# Shaping a nanobody against a cofactor biosynthesis protein

The target is a dinitrogenase iron-molybdenum cofactor biosynthesis domain-containing protein.

Target sequence: MKIAVASEKNDIKAEIYPTAGRAPYYLIFEDKKLIKSIKNPFAIGGGGAGYGVIQMLSNENVDLVISGNFGPNMITVLKEKEMKYTIIDYTAKSRSRSKAIA

Starting nanobody: QVKLEESGGGLVQAGRSLRLSCAASEHFSSFGFVGWFRQAPGKERESVAVIFNRGGSISYADSVKGRFTISRDNAKKTLYLQMNSLKPEDTAVYYCAAQGRSRSGEISWGQGTQVTVSS

A model of the two together, with the target as the first chain:
């Protein structure tokens, strides 16, 4: 099972990014190990960032996406791809780190 | 390694058109997506137009919808961006990019081609 984590930095200790479509990086884990880090090419730009991100992660064979929030367009694409997602409360007093989730 | 080479940039008056080309070293079936991105001076790189291999869907930035058209010629391994009704705001270095499939799913970038739109 491959898990993609929306991350503020290219670092497994980084905080989970609050808005999935605009996350600067995606850290991809398999069997609790970081196997790939992607600088999100859709982080900046007009509409369609969520669509682009989910399509990109689908091409990486990601099964689960973890972020602080998912926009409505992104949720629509996640459902179309039958891709699972988990929301981590960005405003929580102690934010989860990418390593702890993997 | 995927090699991508852009061409067709230049200086053009606002309201005119340009067509960018990107030659790829591999057939487009090798990619998860292929597309055009741009970086204006002092700004972060942004997506412009992307073709996704699964489903063949196309995504455009809102700022270029109706003016830019992405297309590809699979036989020639060439990606195109037709840019009509150019504005000074379109001034940027334009990059071709492709996502490899599977374990090599890293994103390959071309060297870029400058587009300058004068008012």
């Amino acid at each position: 099972m491959k898990i993609a984590v929306a991350s503020e930095k290219n670092d497994i200790k980084a905080e989970i990014y609050p808005t999935a479509g605009r996350a600067p990086y995606y850290l991809i884990f398999e069997d609790k190990k970081l196997i790939k880090s992607i600088k999100n090419p859709f982080a900046i730009g007009g509409g369609g960032a969520g669509y682009g991100v989910i399509q990109m992660l689908s091409n990486e064979n990601v099964d689960l996406v973890i972020s602080g929030n998912f926009g409505p367009n992104m949720i629509t694409v996640l459902k179309e791809k039958e891709m699972k997602y988990t929301i981590i409360d960005y405003t929580a007093k102690s934010r989860s780190r990418s390593k702890a989730i993997a | 390694q995927v090699k991508l080479e852009e061409s067709g940039g230049g200086l053009v008056q606002a309201g005119r058109s340009l067509r960018l080309s990107c030659a790829a070293s591999e057939h487009f079936s090798s990619f998860g997506f292929v597309g055009w991105f741009r970086q204006a001076p002092g700004k972060e790189r942004e997506s412009v137009a992307v073709i996704f291999n699964r489903g063949g869907s196309i995504s455009y930035a809102d700022s270029v919808k109706g003016r830019f058209t992405i297309s590809r010629d699979n036989a020639k391994k060439t990606l195109y961006l037709q840019m009509n009704s150019l504005k000074p705001e379109d001034t940027a270095v334009y990059y071709c990019a492709a996502q490899g499939r599977s374990r090599s799913g890293e994103i390959s970038w071309g060297q870029g081609t400058q587009v300058t739109v004068s008012s």

All structures and outcomes here are computed by a structure prediction model, not measured. Numbering runs sequentially along each chain, without an antibody scheme.

The starting binder sits across a target loop and helix. Its framework and F33 pack against the loop's P41, F42 and I44. In CDR2, F52 lies between target F42 and the helix, while G32 of CDR1 and Q99 of CDR3 hydrogen-bond to the helix's N59.

This is the initial working design. Each mutant is made from the current working design and compared with it.

## G to T at position 55, R to A at 101, G to D at 105

What follows from changing CDR2 and CDR3 together? The mutant ranks better and becomes the working design.

The old residues made little contact. Now the pose shifts: T55 packs against target N59 and hydrogen-bonds to it through its own backbone, A101's backbone bonds to target K36, and D105 pairs backbones with target S37. F52 gains target M56 and N59, though some loop contacts go. Engaging the strand edge may help, but no change is isolated.

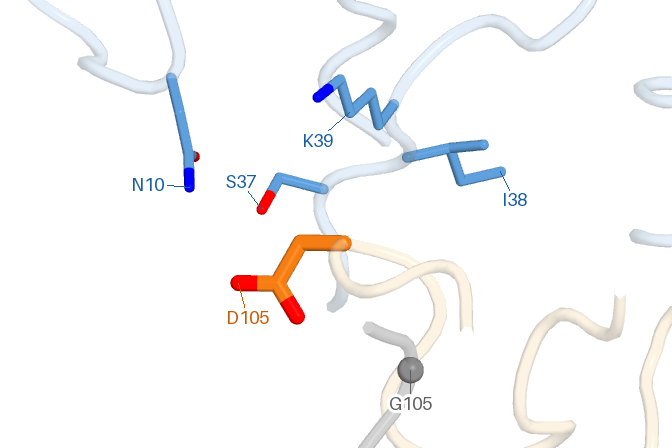
G to D at position 105 near target S37 and K39, with the old side chain gray, the new orange and target residues blue. These views use one predicted model apiece and draw its polar contacts as dashes; the text goes by what most predictions agree on, which may be fewer bonds.

## F to W at position 52, R to P at 54, I to F at 58

How does CDR2 take these rings? The mutant is predicted to bind far more weakly.

The model cannot place it confidently, so explanations here and in similar cases are inferences from the old contacts. R54 hydrogen-bonds to target S58, N59 and N61; proline has neither its side-chain donors nor a backbone NH.

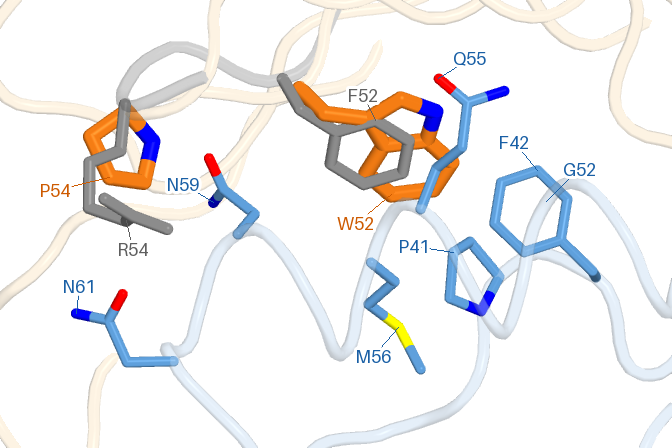
F to W at position 52 and R to P at 54, near target F42, N59 and N61.

## T to S at position 55, S to N at 57, I to Q at 58

What about small and mid-sized polar residues in CDR2? The modelled interface deteriorates sharply, and the pose becomes uncertain.

Serine lacks the threonine methyl that may pack on target N59. The other changes could disturb S57's packing and I58's backbone bond, both with target Q55.

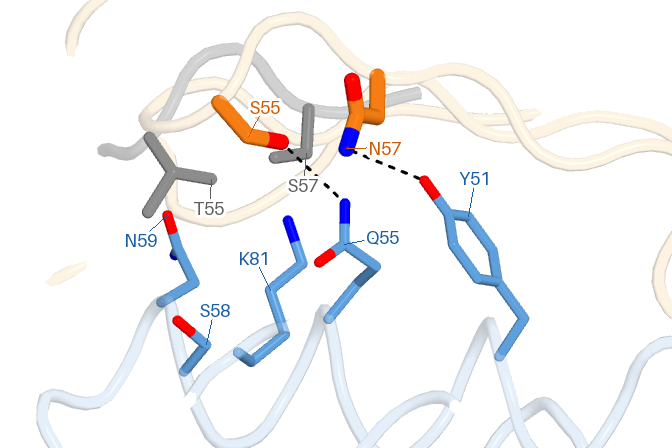
S to N at position 57 and T to S at 55, near target Q55 and N59.

## G to S at position 32, R to K at 54, S to T at 57

Do conservative changes matter? This mutant ranks worse, without a reliable pose.

Lysine keeps the charge but may not reproduce arginine's spread of hydrogen bonds at the target helix's end. The changes beside target N59 and Q55 could also contribute.

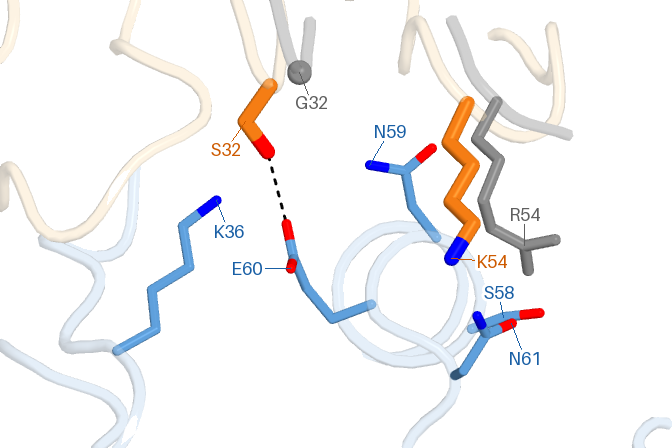
R to K at position 54 and G to S at 32, near target N59, E60 and N61.

## S to Y at position 59, Q to D at 99, D to E at 105, I to W at 107

What do new aromatics and acids bring? A much weaker binder is expected, and its placement is unclear.

Aspartate cannot donate Q99's hydrogen bond to the backbone of target K39. Tryptophan may crowd target K39 and P41, where I107 fits.

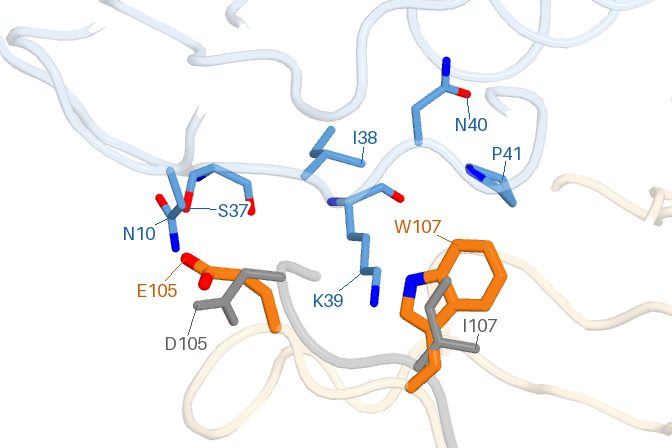
D to E at position 105 and I to W at 107, near target S37, K39 and P41.

## R to K at position 54, I to N at 58, Q to L at 99

How does lysine fare in different company? The mutant ranks far worse, with no dependable pose.

Besides giving up arginine's branched tip, it loses the amide that bonds to target K39's backbone. Two polar anchors may weaken at once.

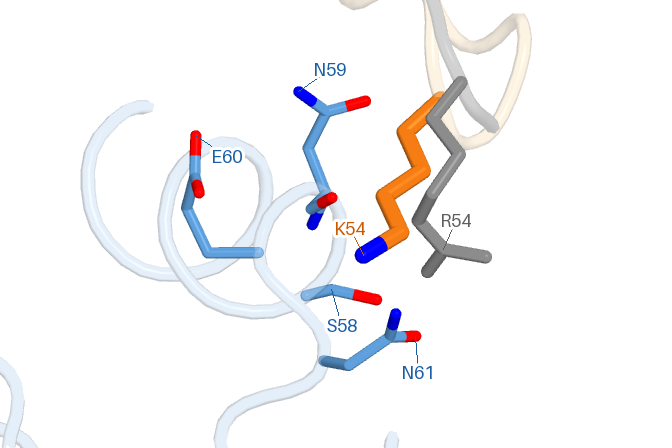
R to K at position 54, near target S58, N59 and N61.

## F to G at position 33, F to S at 52, T to R at 55, D to H at 105

What happens when two phenylalanines are exchanged? Predicted binding is far weaker, and no clear pose emerges.

F33 covers target P41, while F52 touches target F42, Q55, M56 and N59. Glycine and serine would leave much of that surface bare.

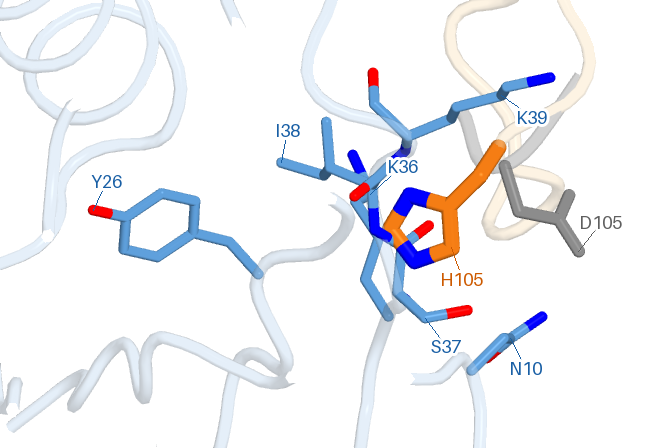
D to H at position 105, near target K36, S37 and I38.

## F to Y at position 33, F to E at 52, T to D at 55, S to L at 104

How are acids in CDR2 received? The modelled interface deteriorates badly, leaving the orientation in doubt.

Glutamate would put a charge against the target's nonpolar F42 and M56, a likely penalty. Leucine's effect beside the target strand cannot be separated out.

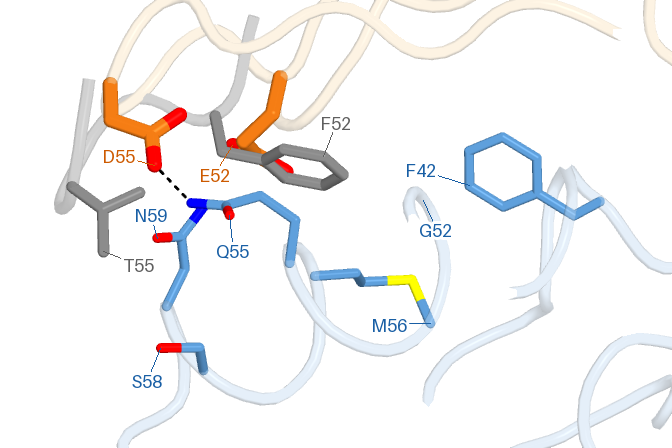
F to E at position 52 and T to D at 55, near target F42, M56 and N59.

## V to A at position 50, T to R at 55, I to F at 58

What if CDR2's bulk is redistributed? The mutant is expected to be a far weaker binder, with no settled position.

Alanine trims V50's packing on target F42, and long, flexible arginine may not sit against target N59 as compact threonine does.

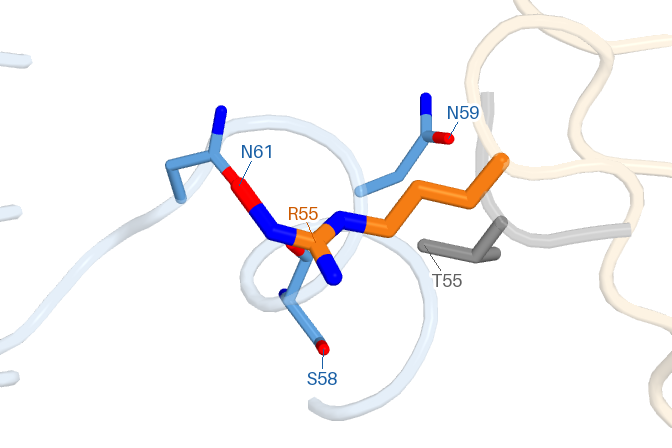
T to R at position 55, near target S58, N59 and N61.

## F to W at position 33, V to T at 50, F to G at 52, S to K at 104

And with a larger ring at 33 and none at 52? The mutant ranks much worse and cannot be placed reliably.

Both V50 and F52 pack on target F42. Making one polar and removing the other's side chain probably undermines that hydrophobic cluster.

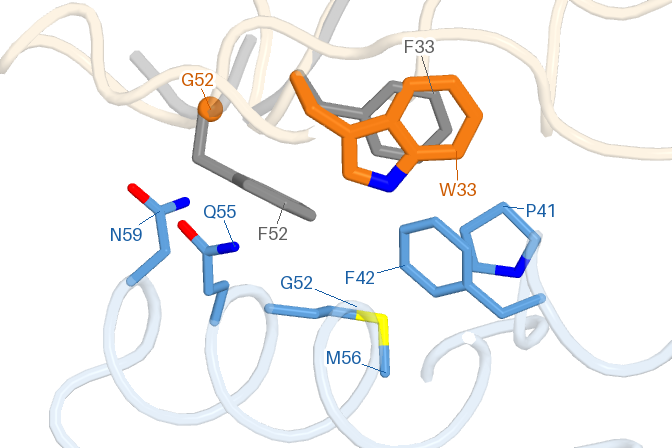
F to G at position 52 and F to W at 33, near target P41, F42 and M56.

## G to A at position 32, F to S at 33, S to L at 104

What comes of smaller aromatic content in CDR1 and a leucine in CDR3? Predicted binding is about unchanged, so the working design stays.

L104 trades serine's hydrogen bond to target S37 for packing on target K36, I38 and E60, keeping the backbone pairing with K39. A32 retains its backbone bond to target N59, but S33 loses target P41, and framework contacts rearrange. Gains and losses may cancel.

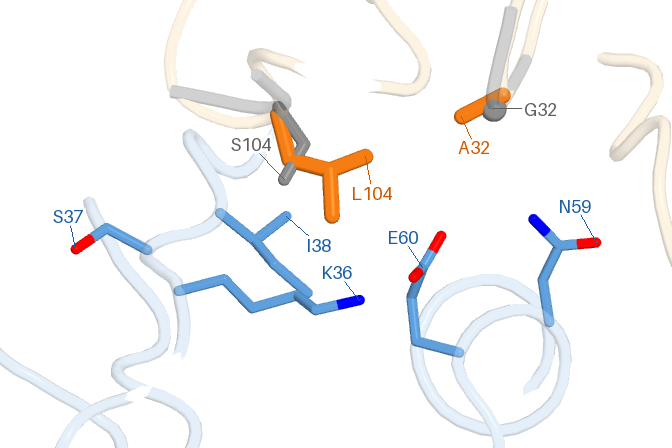
S to L at position 104 and G to A at 32, near target K36, I38 and N59.

## F to Y at position 52, Q to T at 99, A to I at 101

How do an added hydroxyl and two branched residues fare? The modelled interface deteriorates steeply, with no trustworthy pose.

Tyrosine's hydroxyl may lack room between the target's loop and helix, and threonine is probably too short to replace Q99's bond to target K39.

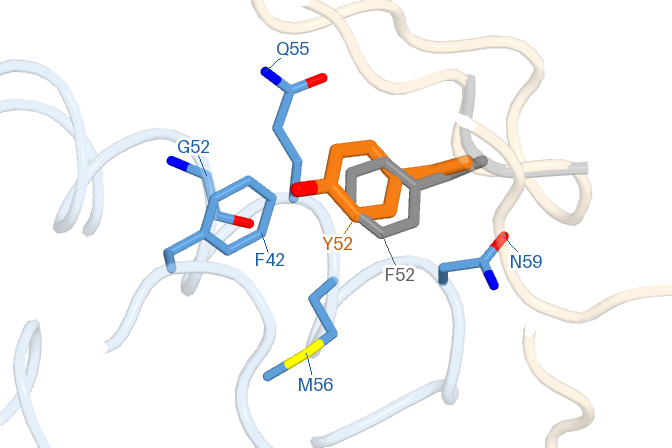
F to Y at position 52, near target F42, Q55 and M56.

## F to Y at position 52, I to V at 58, I to L at 107

What if tyrosine comes with gentler changes? The mutant is predicted to bind more weakly, its pose unresolved.

This adds suspicion to the hydroxyl, although reshaping I58 beside target Q55, or I107 over target P41, might also matter.

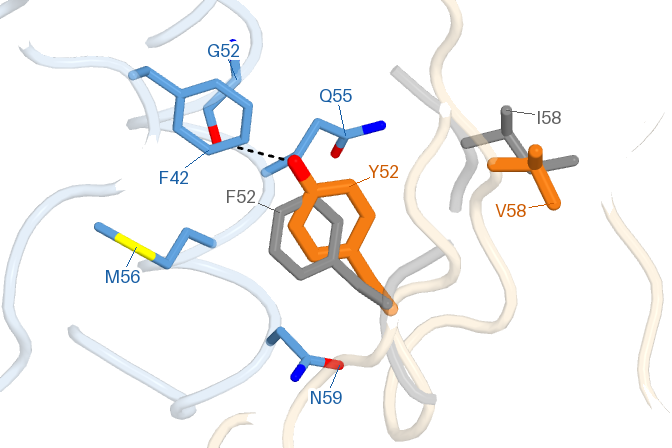
F to Y at position 52 and I to V at 58, near target F42 and Q55.

## F to N at position 52, S to Q at 57, I to H at 58, S to E at 104

What do more polar groups offer? This mutant ranks far worse, and its placement is doubtful.

Asparagine cannot supply F52's broad nonpolar face, and glutamate at 104 might be repelled by target E60.

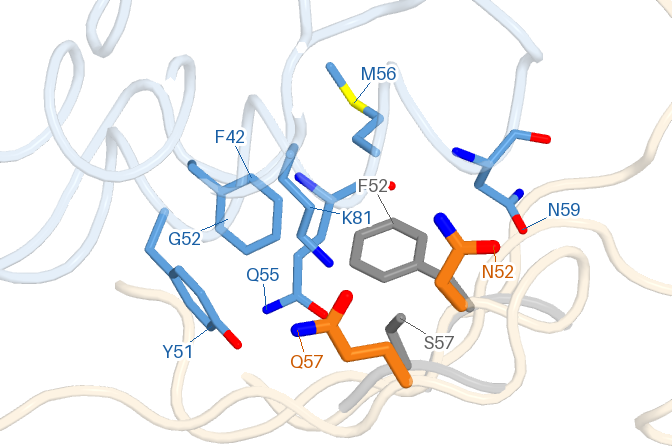
F to N at position 52 and S to Q at 57, near target F42, Y51 and Q55.

## F to V at position 52, T to L at 55, S to V at 104, D to L at 105

What about aliphatic side chains throughout? A much weaker binder is expected, with no convincing pose.

Valine is nonpolar but probably too short to span target F42 and the helix, suggesting that shape matters at 52 as well as hydrophobicity.

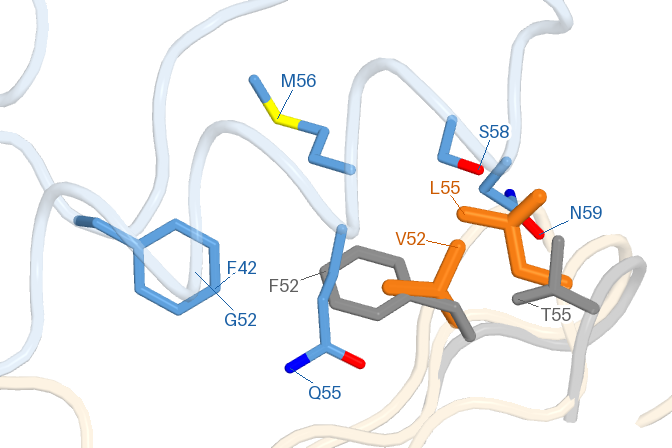
F to V at position 52 and T to L at 55, near target F42, M56 and N59.

## T to G at position 55, Q to E at 99, A to R at 101, D to G at 105

What if three starting residues return alongside a glutamate? Predicted binding is much weaker, and the pose is ambiguous.

The glycines may loosen the segments bonded to target N59 and S37. Glutamate, unlike glutamine, cannot donate to target K39's backbone.

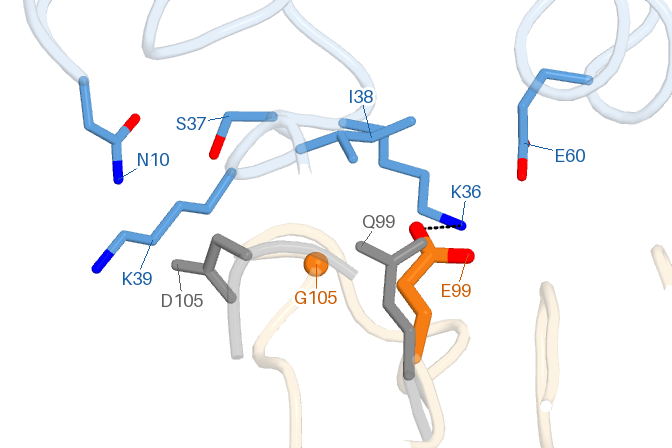
D to G at position 105 and Q to E at 99, near target S37, K39 and E60.

## I to M at position 58, S to G at 59, D to S at 105

How much do these side chains count? The mutant ranks far worse, with no assured placement.

I58 and D105 bond to the target through their backbones, and S59 only grazes it, so the contacts do not explain the loss. Loop shape may be involved.

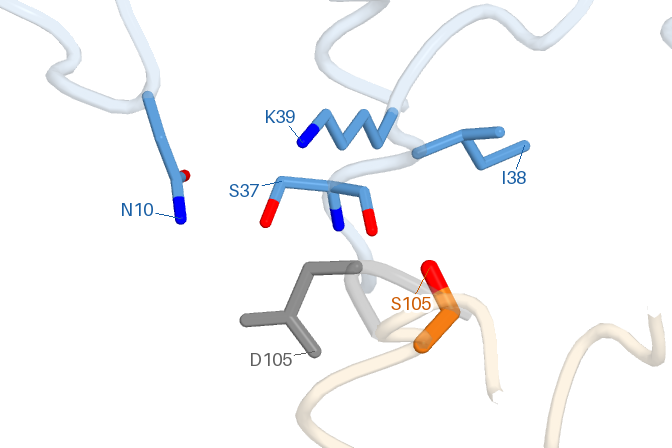
D to S at position 105, near target N10, S37 and K39.

## G to S at position 32, N to I at 53, S to L at 104

What does one change in each CDR do? The mutant is predicted to bind far more tightly and becomes the working design.

S32 keeps the backbone bond to target N59 and adds side-chain bonds to N59 and E60. L104 again covers target K36, I38 and E60, this time with F33 retained. I53, like the asparagine before it, only brushes target N59. Some contacts go, including A101's bond to target K36.

Both S32 and L104 appeared in poorer mutants, so context matters and neither earns sole credit.

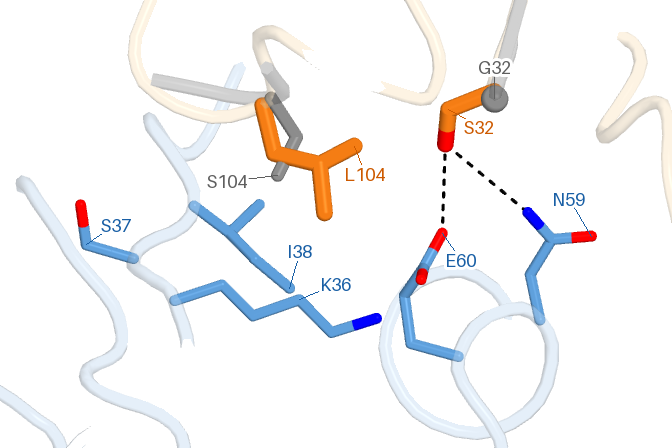
S to L at position 104 and G to S at 32, near target I38, N59 and E60.

## F to L at position 31, V to I at 34, S to G at 57, G to L at 100

What about changes at the interface's margins? The modelled interface improves, and these changes are kept.

Positions 31, 34 and 100 make no lasting target contact before or after, and 57 only skims target Q55. Binder S59 now packs on target Y51, but the contacts explain little; the loops may simply be better supported.

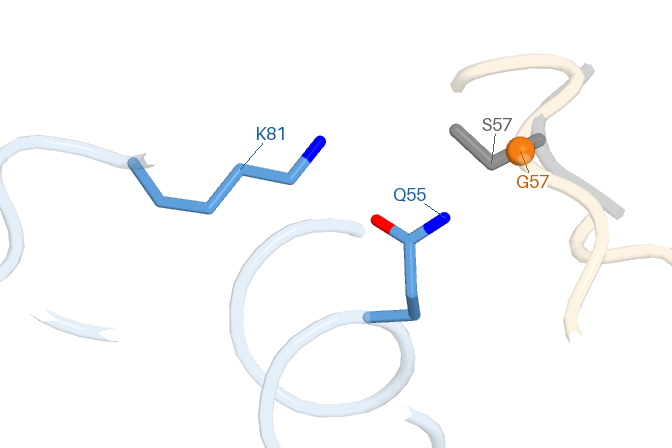
S to G at position 57, near target Q55 and K81.

## What the target wants from a binder

That mutant is the best design overall, ranking far better than the start, with a confidently predicted interface.

Final nanobody: QVKLEESGGGLVQAGRSLRLSCAASEHFSSLSFIGWFRQAPGKERESVAVIFIRTGGISYADSVKGRFTISRDNAKKTLYLQMNSLKPEDTAVYYCAAQLASRLDEISWGQGTQVTVSS

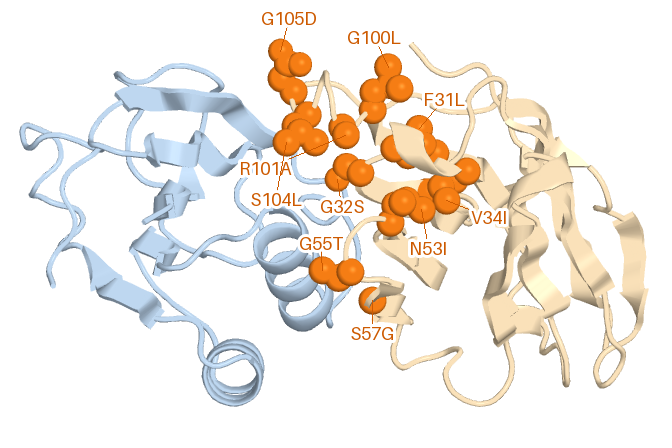
The whole final complex, with the target pale blue, the binder pale orange and side chains that differ from the start as orange spheres.

The predictions favor nonpolar cover for the target's loop: binder F33, F37 and I107 on P41, and V50 and F52 on F42. Every mutant replacing F52 ranks worse, even with tyrosine.

At the target helix's end, they favor hydrogen bonding around N59, using a small hydroxyl at binder position 32, arginine at 54 and compact threonine at 55. Along the target strand, they favor backbone pairing by L104 and D105, leucine's packing on I38, and Q99's amide donating to K39's backbone.

They argue against charge or altered size at binder position 52, losing the donors at 54 or 99, and replacing T55, I58 or D105. Since every mutant combines changes, these preferences remain inferences about a modelled complex.